The binder covered a patch of an archaeal HicB-like antitoxin that ran from a pair of strands and the loop between them onto a neighbouring helical stretch. The strands and loop offered mostly small or polar side chains, while the helical part had a hydrophobic face bordered by acidic residues. The target sequence may represent just one domain of the protein.

Target sequence: MGKPKHYLDIVIVKEKLSTGRPVFVAHCTSLGITSQGSTVEDATKNIKEAIDLYLEECPEKVEEVTSESPPTFSFVEV

Starting antibody Fv, heavy and light variable domains: VH: QVQLVESGPEMRKPGESLKISCKTSGYNFNFYWIAWVRQLPGKGLQWMGIIYPGDGEKRYHPSVQGHVTMSTDSSLTTAYLQWSSLKASDTGIYYCARIPLFQISPDEVESWGQGTLVTVSS VL: DIQLTQSPDSLAVSLGERATINCKSSQSIVSKKLGKSGLAWYQHKSGQPPKLLFFWASIRASGVSDRFSGSGSGTDFTLTIDNLQAEDVALYYCQHFRVFEYNFGQGTKLEIK

Here is the predicted structure of the unmutated complex.
């Protein structure tokens, strides 16, 4: 028997620090959590840690804000 | 550059209402929680609550629950703190801050307003 | 409800010497998931907003001088300022942070002797 998987969507955008150095900022708008990293991979790892801490303290949020299948994302050029 | 600019000093009498503001710029207002922290005479710093503009979710410290109201206006990128009936014990300096809920990386930076002095006296 | 008690309440230290500020929590504040203590340090100078110095007890925030260090775990924590300078005169607070709880200690006033 496997555990049900829960998914939260995040958006990662590239930004610049005040020094001009690039940074990736990850946003989880469902929980209001943000994290940063020097790479997309680091930003994802960091926001995962923050989400895990949040859900440890607020386990009721799992059913409220997650889905049991990964969402599909798309974008268009304008 | 992230900026939080608070409204100016206020003088009131007990029982009067007040609404102070925290105008933000330089970031996506709906993506970050805004915290309110006050400094009361002789008591140091006290967090008051946090509000998420993205969906209006808010949490209050128990000592101010029912006494103050936090709100936001996304079209003005502004957070508000208001009292329907001030007490003399509300005298203090009120800071707004954009903070991450958790600091994971040293590069995650807090941004603070300059503080609003609120004086409540007869 | 977790209470933080700082010691001393005020401290006077000569220029160039070491200042030591302690913070004790009423119970362990170690995050089970991370194995780190949810403890921050803030500096608050008159006429300025509070400034984050350390989080997770010992991780230095961006722009904080290497003269400052944070240490400790569980219930006992220390902020140390080496080679004390005049600009270090401030109130210092420890803070317990977890989801929706951000309680400060009572503060420590640091002065030049």
């Amino acid at each position: 028997m496997g555990k049900p998987k829960h998914y939260l969507d995040i958006v990662i955008v590239k930004e610049k620090l005040s020094t001009g150095r690039p940074v990736f900022v990850a946003h989880c708008t469902s929980l209001g959590i943000t994290s940063q990293g020097s790479t997309v991979e680091d930003a994802t790892k960091n926001i995962k840690e923050a989400i895990d801490l949040y859900l440890e303290e607020c386990p009721e949020k799992v059913e409220e804000v997650t889905s049991e299948s990964p969402p599909t994302f798309s974008f268009v050029e304008v | 550059q992230v900026q939080l600019v608070e409204s100016g000093p206020e003088m009131r009498k007990p029982g009067e209402s007040l609404k102070i503001s925290c105008k933000t710029s330089g970031y996506n207002f709906n993506f970050y929680w805004i915290a309110w922290v006050r400094q009361l005479p002789g008591k140091g710093l006290q967090w008051m609550g946090i509000i998420y503009p993205g969906d209006g979710e808010k949490r209050y410290h128990p000592s101010v629950q029912g006494h103050v109201t936090m709100s936001t206006d996304s079209s003005l990128t502004t957070a508000y703190l208001q009292w329907s009936s001030l007490k003399a014990s509300d005298t203090g300096i009120y800071y707004c801050a954009r903070i991450p809920l958790f600091q994971i990386s040293p590069d995650e930076v807090e941004s603070w307003g300059q503080g609003t002095l609120v004086t409540v006296s007869s | 409800d977790i209470q933080l008690t700082q010691s001393p309440d005020s401290l006077a230290v000569s220029l160039g010497e070491r200042a030591t500020i302690n913070c004790k929590s009423s119970q362990s504040i170690v995050s089970k998931k991370l194995g780190k203590s949810g403890l921050a340090w803030y500096q608050h100078k008159s006429g300025q907003p509070p400034k984050l110095l350390f989080f997770w007890a010992s991780i230095r925030a961006s722009g904080v001088s290497d003269r400052f260090s944070g240490s400790g775990s569980g219930t006992d924590f220390t902020l140390t300022i080496d080679n004390l300078q005049a600009e270090d005169v401030a109130l210092y607070y420890c803070q317990h942070f977890r989801v929706f709880e951000y309680n400060f200690g009572q503060g420590t006033k640091l002065e030049i002797k």

All structures were predicted, and each outcome came from comparing modelled interfaces, with nothing measured. Binder residues carry the prefix H: or L: for the heavy or light chain, and residues without a prefix belong to the target. Numbering runs sequentially along each chain and follows no antibody scheme. Each mutant was built on the template, meaning the best design up to that point, and compared with it.

In the starting model, H:Phe31, H:Tyr32, H:Trp33 and H:Tyr52 covered the region from His27 to Thr34. CDR-H3 laid H:Leu101, H:Phe102 and H:Ile104 against the helix and reached Ser35 and Gln36 with H:Glu108. The light chain met the same helix between Glu49 and Glu57.

After H:Phe102Val + H:Asp107Glu, the predicted affinity for the target was higher. In CDR-H3, H:Phe102 had rested against Ala50, Leu53 and Tyr54, and the smaller valine kept Ala50 and Leu53 while giving up Tyr54. H:Glu107 only grazed Gln36, as the aspartate had, but nearby H:Glu108 gained a hydrogen bond to Ser35. A compact, branched side chain may have let the loop settle more comfortably on the helix, although the two edits were not tested separately. This mutant became the template.

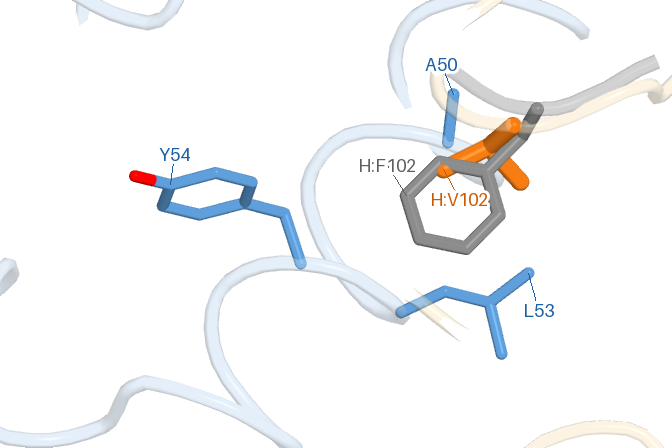
H:Phe102Val beside Ala50, Leu53 and Tyr54, with the old side chain in gray, the new one in orange and target residues in blue. Each close-up shows one of several predicted models, with close polar atoms joined by dashes; the text follows the consensus of the predictions, so the two can differ.

The mutant H:Val109Lys gave a predicted gain in affinity. Neither valine nor lysine at this CDR-H3 position held a steady contact with the target, so the contacts did not explain the result. An indirect effect on the loop, or on the charge of a binder facing an acidic surface, was possible. The lysine was carried forward.

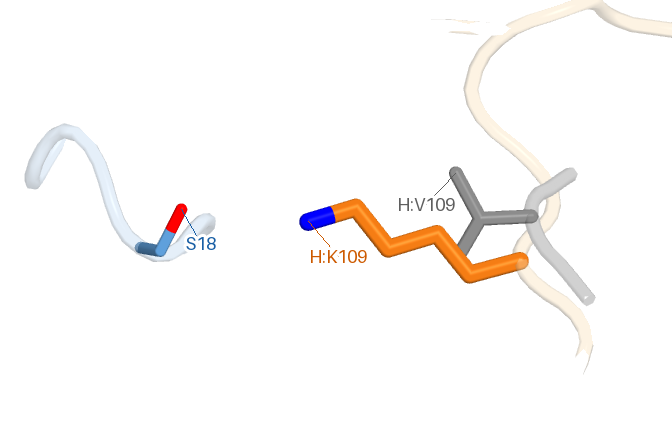
H:Val109Lys, shown with the target's Ser18.

For H:Ser105Thr + L:Gly38Arg + L:Arg98Pro, binding was expected to be stronger than the template's. In CDR-L1, L:Gly38 had made no lasting contact, whereas the arginine lay against Glu57, formed salt bridges with Glu56 and Glu57, and hydrogen-bonded to the backbone of Leu53. In CDR-L3, L:Arg98 had been paired with Glu57, which the proline only brushed. The positive charge serving Glu57 had in effect moved from one loop to another.

H:Thr105, like the serine before it, stayed at the fringe of Gln36 and Asn46. Elsewhere, H:Val102 reached Tyr54 and L:Ser31 gained a hydrogen bond to Glu56. Less favorably, H:Glu107 and H:Glu108 lost hydrogen bonds to Gln36, and H:Arg59 sat near the similarly charged Lys61. Arginine is a natural partner for acidic residues, but new contacts alone could not show which edit mattered. All three entered the template.

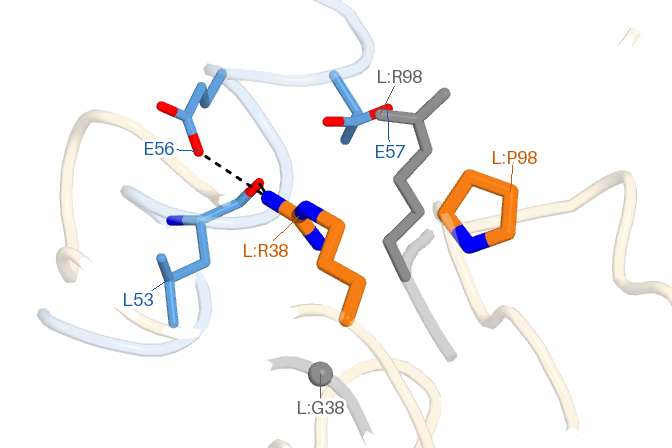
L:Gly38Arg and L:Arg98Pro, with Leu53, Glu56 and Glu57 of the target.

With H:Phe31Tyr + H:Glu108Tyr, predicted binding went down. The tyrosine at H:31, in CDR-H1, lay on His27 and Thr29 just as the phenylalanine had. The clearer change was at H:108, where glutamate had fitted against Ser35 and Gln36 and hydrogen-bonded to Ser35. Tyrosine lost that bond and leaned on Thr34 and Gln36 instead. This polar strand plausibly suited a flexible carboxylate better than a bulky ring, though a cost from the added hydroxyl at H:31 could not be excluded. The template was kept.

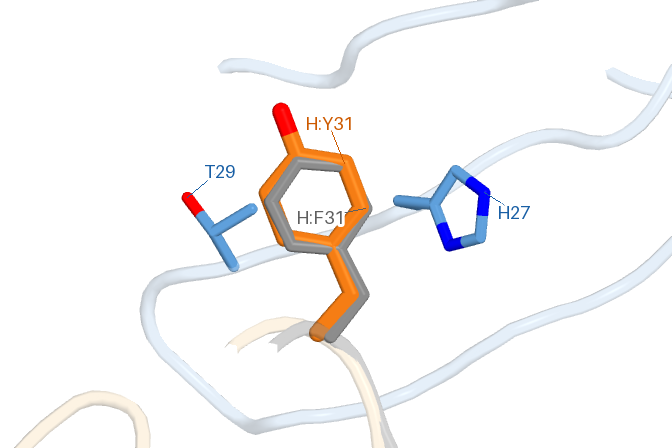
H:Phe31Tyr next to the target's His27 and Thr29.

The predicted result of H:Val102Leu + H:Thr105Ser + H:Glu108Asp was a loss in binding. H:Leu102 touched Ala50, Leu53 and Tyr54, as valine had, so its extra bulk bought nothing evident. H:Ser105 remained marginal. H:Asp108, one methylene shorter than glutamate, hydrogen-bonded to the backbone of Gln36 but lost both the bond to Ser35 and the close fit along the strand.

L:Arg38 also lost its bond to Leu53. On the other side of the balance, H:Glu107 and L:Val99 gained backbone hydrogen bonds to Gln36 and Glu57, respectively, and H:Arg59 moved away from Lys61. Losing Ser35 was common to this mutant and the previous one, which suggested that the reach of glutamate mattered, without proving it. None of these edits was retained.

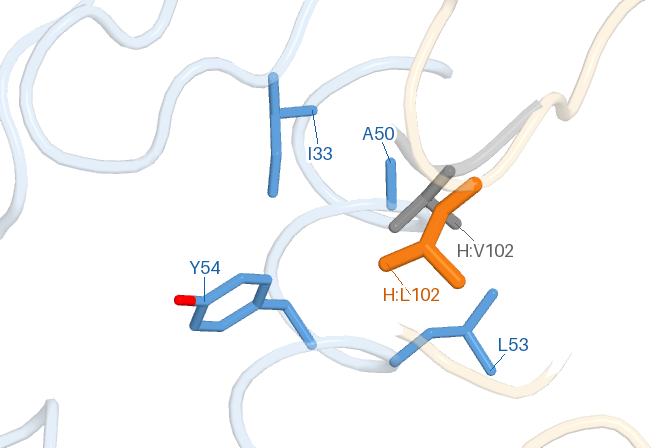
H:Val102Leu among Ile33, Ala50, Leu53 and Tyr54 of the target.

Following H:Pro100Tyr + L:Leu34Lys + L:Phe97Ser, modelled affinity increased relative to the template. In CDR-H3, H:Pro100 had hardly reached Thr34, whereas tyrosine settled against it. In CDR-L1, L:Leu34 had rested on Leu53, and lysine preserved that contact while adding a salt bridge to Glu49. Lysine suits such a boundary because its methylenes can cover a hydrophobic residue while its amino group reaches an acid.

Neither residue at L:97, in CDR-L3, engaged the target, and H:Glu108 recovered its hydrogen bond to the Gln36 backbone. The tyrosine and lysine were both reasonable sources of the gain, but neither was isolated. The three edits were carried forward together.

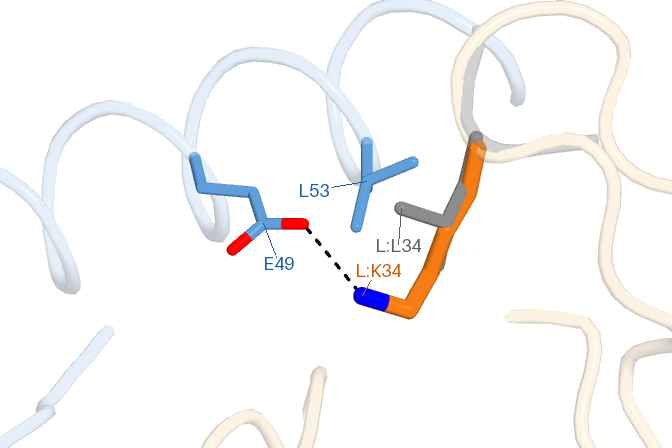
L:Leu34Lys with the target's Glu49 and Leu53.

After H:Gly54Leu + L:Glu101Val, the predicted affinity was about the same. In CDR-H2, leucine reached Thr29 where glycine had made no stable contact, while L:101 in CDR-L3 stayed off the target. H:Phe31 gained a backbone hydrogen bond to Thr34, and H:Tyr100 bonded to Gln36. However, H:Tyr52 lost its bond to the Thr29 backbone, and H:Trp33 switched its bond from the backbone of Leu31 to that of Gly32. Gains and losses apparently cancelled, and the template stood.

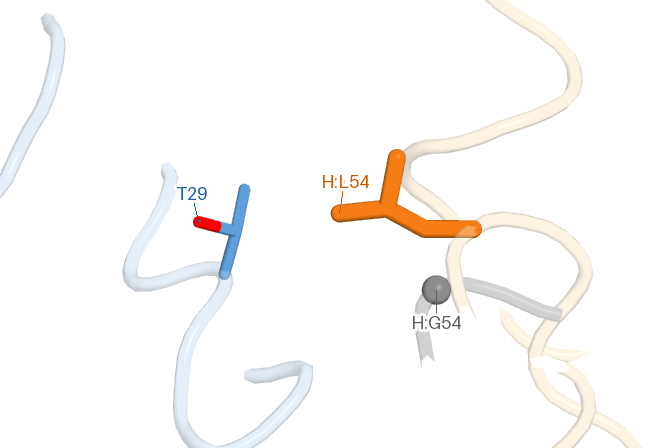
H:Gly54Leu beside the target's Thr29.

The reversion L:Arg38Gly left predicted affinity roughly level. Glycine gave up the salt bridges to Glu56 and Glu57, the close contact with Glu57 and the hydrogen bond to the Leu53 backbone. Those contacts had looked important, yet this single edit showed them to be dispensable in the current template. Exposed salt bridges often repay little more than the cost of shedding water and immobilizing a long side chain, which may have been the case here. With no improvement to adopt, the arginine stayed.

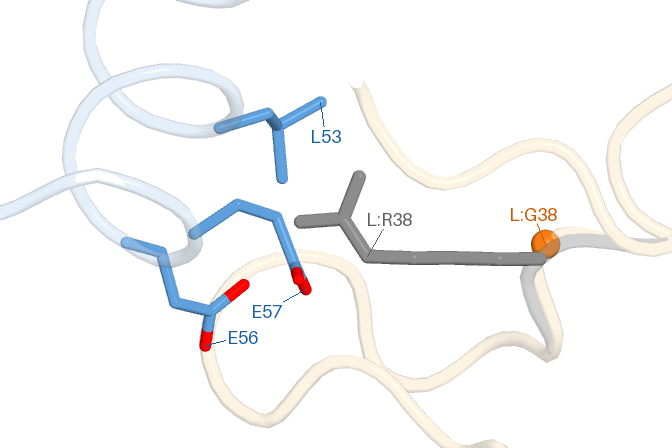
L:Arg38Gly, with Leu53, Glu56 and Glu57 of the target.

For L:Glu101Val alone, binding was expected to be on par with the template's. Neither side chain had a steady partner on the target, although L:Pro98 now sat more closely against Glu57. Removing a negative charge outside the contact surface thus brought no evident benefit, even against an acidic helix, and the edit was set aside.

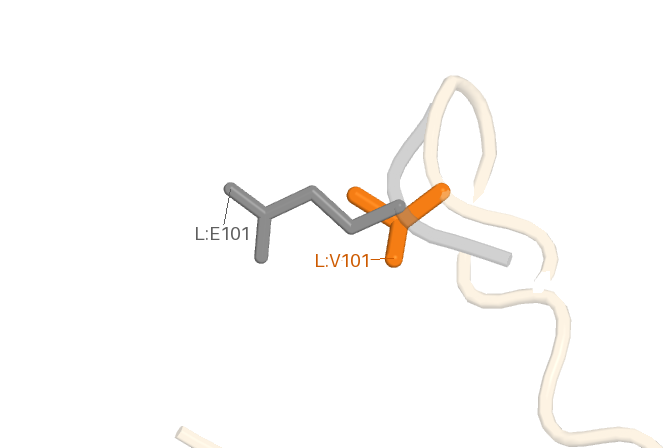
L:Glu101Val, with no target residue near enough to be drawn.

With H:Gly54Leu + H:Asp55Asn + L:Glu101Val, predicted binding stayed about where it was. H:Leu54 again met Thr29, L:Val101 stayed clear of the target, and L:Pro98 again closed on Glu57. In CDR-H2, H:Asn55 skimmed Ser30 just as the aspartate had. So light a contact with an uncharged residue probably gave little reason to prefer an acid or an amide. The template was unchanged.

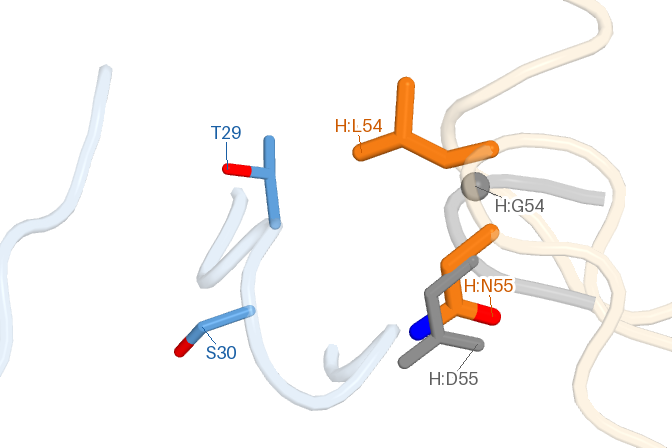
H:Gly54Leu and H:Asp55Asn near the target's Thr29 and Ser30.

The prediction for H:Tyr52His + H:Pro100's replacement reduced in H:Tyr100Asn + L:Arg38Gly was a loss in binding. In CDR-H2, H:Tyr52 had covered Thr29 and Gly32 and hydrogen-bonded to the Thr29 backbone, but the shorter histidine kept only Gly32. H:Asn100 scarcely reached Thr34, on which the tyrosine had rested. L:Gly38 again lost the arginine's contacts, and H:Arg59 drew away from Lys61.

Since L:Arg38Gly had been neutral alone, the likelier cause was the loss of one or both tyrosines. Broad rings can cover a shallow surface of threonine and glycine that smaller side chains leave open. The mutant was discarded.

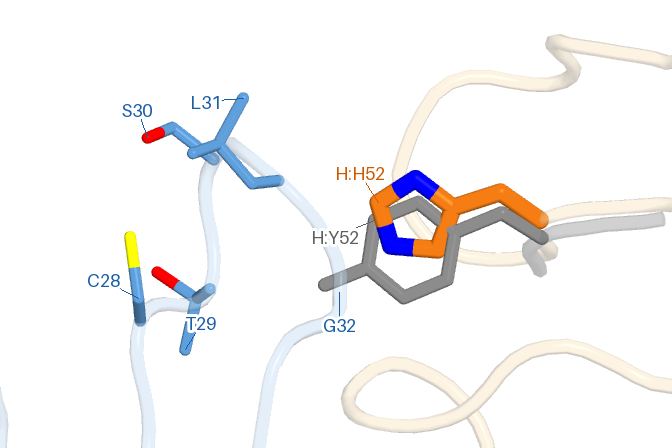
H:Tyr52His against the target segment Cys28, Thr29, Ser30, Leu31 and Gly32.

Following H:Gly54Leu alone, modelled affinity was essentially maintained. Leucine added its contact with Thr29, and H:Phe31 gained a backbone hydrogen bond to Thr34. Once more H:Trp33 traded Leu31 for Gly32, and H:Tyr52 lost its bond to Thr29. The added contact seemed to rearrange the interface without improving it. The result also suggested that the H:Tyr52 hydrogen bond could be spared when other contacts made up for it. Glycine remained in the template.

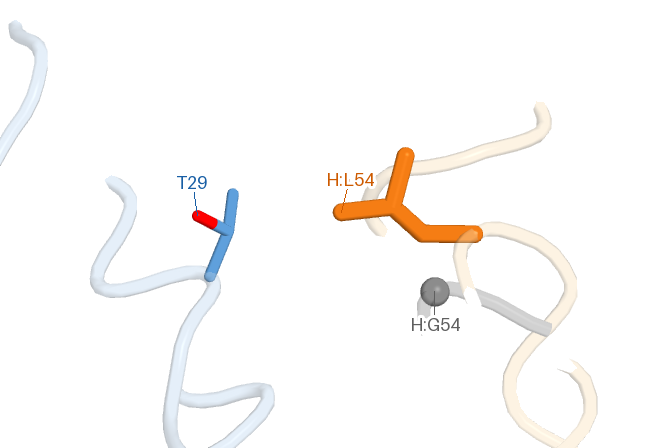
The single edit H:Gly54Leu, with the target's Thr29.

After H:Glu57Trp + H:Val102Ala + L:Arg38Lys, the predicted affinity was lower. In CDR-H2, H:Glu57 had formed a salt bridge with Lys61, and tryptophan found no steady contact to replace it. H:Ala102 kept Ala50 but fell short of Leu53 and Tyr54. L:Lys38 retained only the salt bridge to Glu57. In addition, L:Phe100 lost Cys58, L:Val99 gained a backbone hydrogen bond to Glu57, and H:Arg59 left the vicinity of Lys61.

As even glycine had been tolerated at L:38, the lost pairing with Lys61 and the underfilled hydrophobic patch were the more plausible causes, though their shares were unknown. The template was retained.

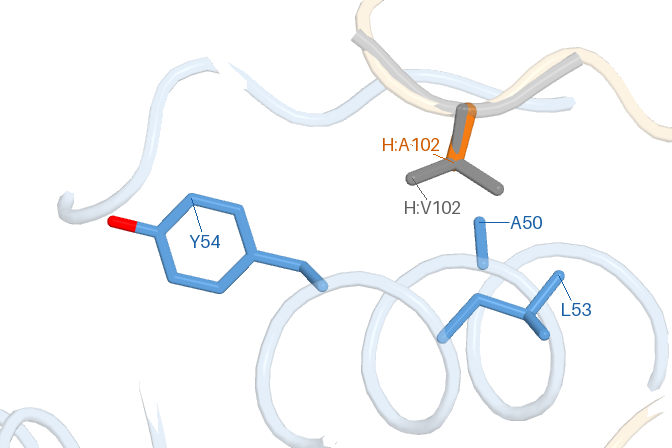
H:Val102Ala facing Ala50, Leu53 and Tyr54 of the target.

The mutant L:Lys32Tyr showed approximate parity in predicted affinity. This CDR-L1 residue hydrogen-bonded to Glu56 through its own backbone, both before and after the edit. A main-chain contact can survive a very different side chain, which probably explained the tolerance. The edit was not adopted.

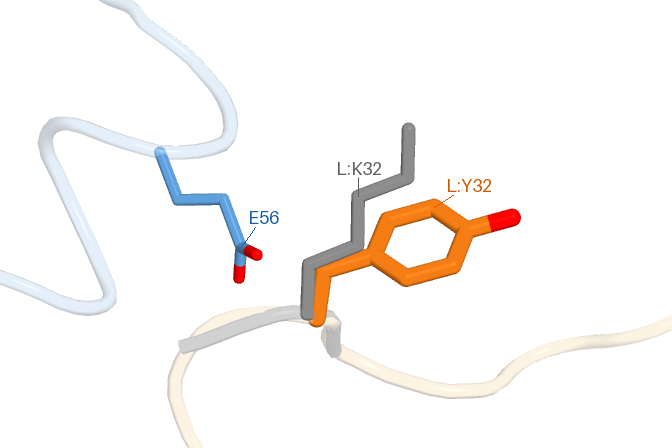
L:Lys32Tyr beside the target's Glu56.

For L:Tyr102Arg, binding was expected to be comparable to the template's. Neither residue at this CDR-L3 position made a sustained contact, although L:Val99 gained a backbone hydrogen bond to Glu57. Extra positive charge was evidently not enough in itself, and the tyrosine stayed.

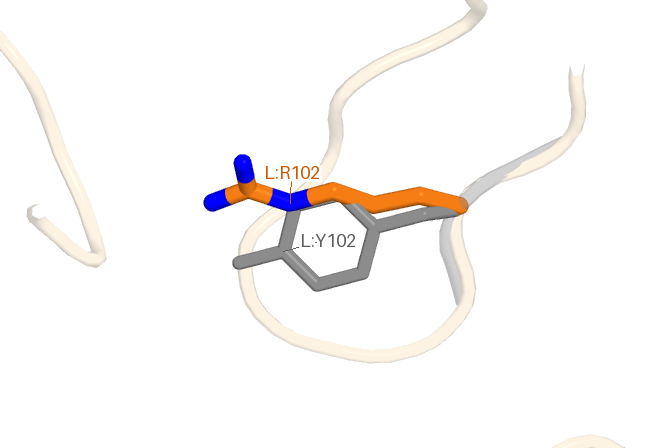
L:Tyr102Arg, with no target residue close enough to appear.

The best design overall was therefore the template established by H:Pro100Tyr + L:Leu34Lys + L:Phe97Ser. It also carried H:Phe102Val + H:Ser105Thr + H:Asp107Glu + H:Val109Lys + L:Gly38Arg + L:Arg98Pro. It was predicted to bind far better than the starting antibody, and its interface was modelled with confidence.

Final sequence: VH: QVQLVESGPEMRKPGESLKISCKTSGYNFNFYWIAWVRQLPGKGLQWMGIIYPGDGEKRYHPSVQGHVTMSTDSSLTTAYLQWSSLKASDTGIYYCARIYLVQITPEEKESWGQGTLVTVSS VL: DIQLTQSPDSLAVSLGERATINCKSSQSIVSKKKGKSRLAWYQHKSGQPPKLLFFWASIRASGVSDRFSGSGSGTDFTLTIDNLQAEDVALYYCQHSPVFEYNFGQGTKLEIK

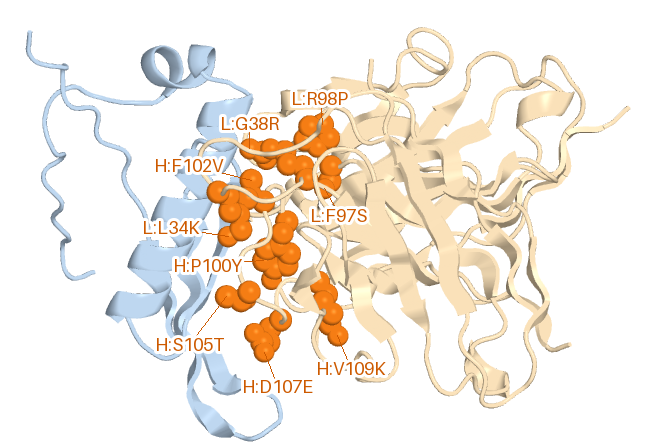
The whole final complex, with the target in pale blue, the binder in pale orange and the side chains that differ from the start as orange spheres.

Taken together, the predictions favored hydrophobic cover for the helix face at Ala50, Leu53 and Tyr54. Valine at H:102 sat at its centre, supported by H:Leu101, H:Ile104, L:Trp56, L:Val99 and L:Phe100, which were never varied. Over the shallow region from His27 to Thr34, the favored design used the aromatic rings of H:Phe31, H:Tyr32, H:Trp33, H:Tyr52 and H:Tyr100. Its polar partners were precisely placed: glutamate at H:108 for Ser35 and Gln36, glutamate at H:57 for Lys61, and lysine at L:34 for Glu49. Most of these preferences were inferred from combined edits. The one edit that raised predicted affinity by itself, H:Val109Lys, did so without a steady contact.

The predictions argued against mutants that made H:102 larger or smaller than valine, shrank the tyrosines at H:52 and H:100, or replaced the glutamates at H:57 and H:108. They were largely indifferent to the substitutions tried at H:54, H:55, L:32, L:101 and L:102, and even to the loss of the well-connected L:Arg38. They favored side chains of fitting size and reach over the simple addition of contacts or charge.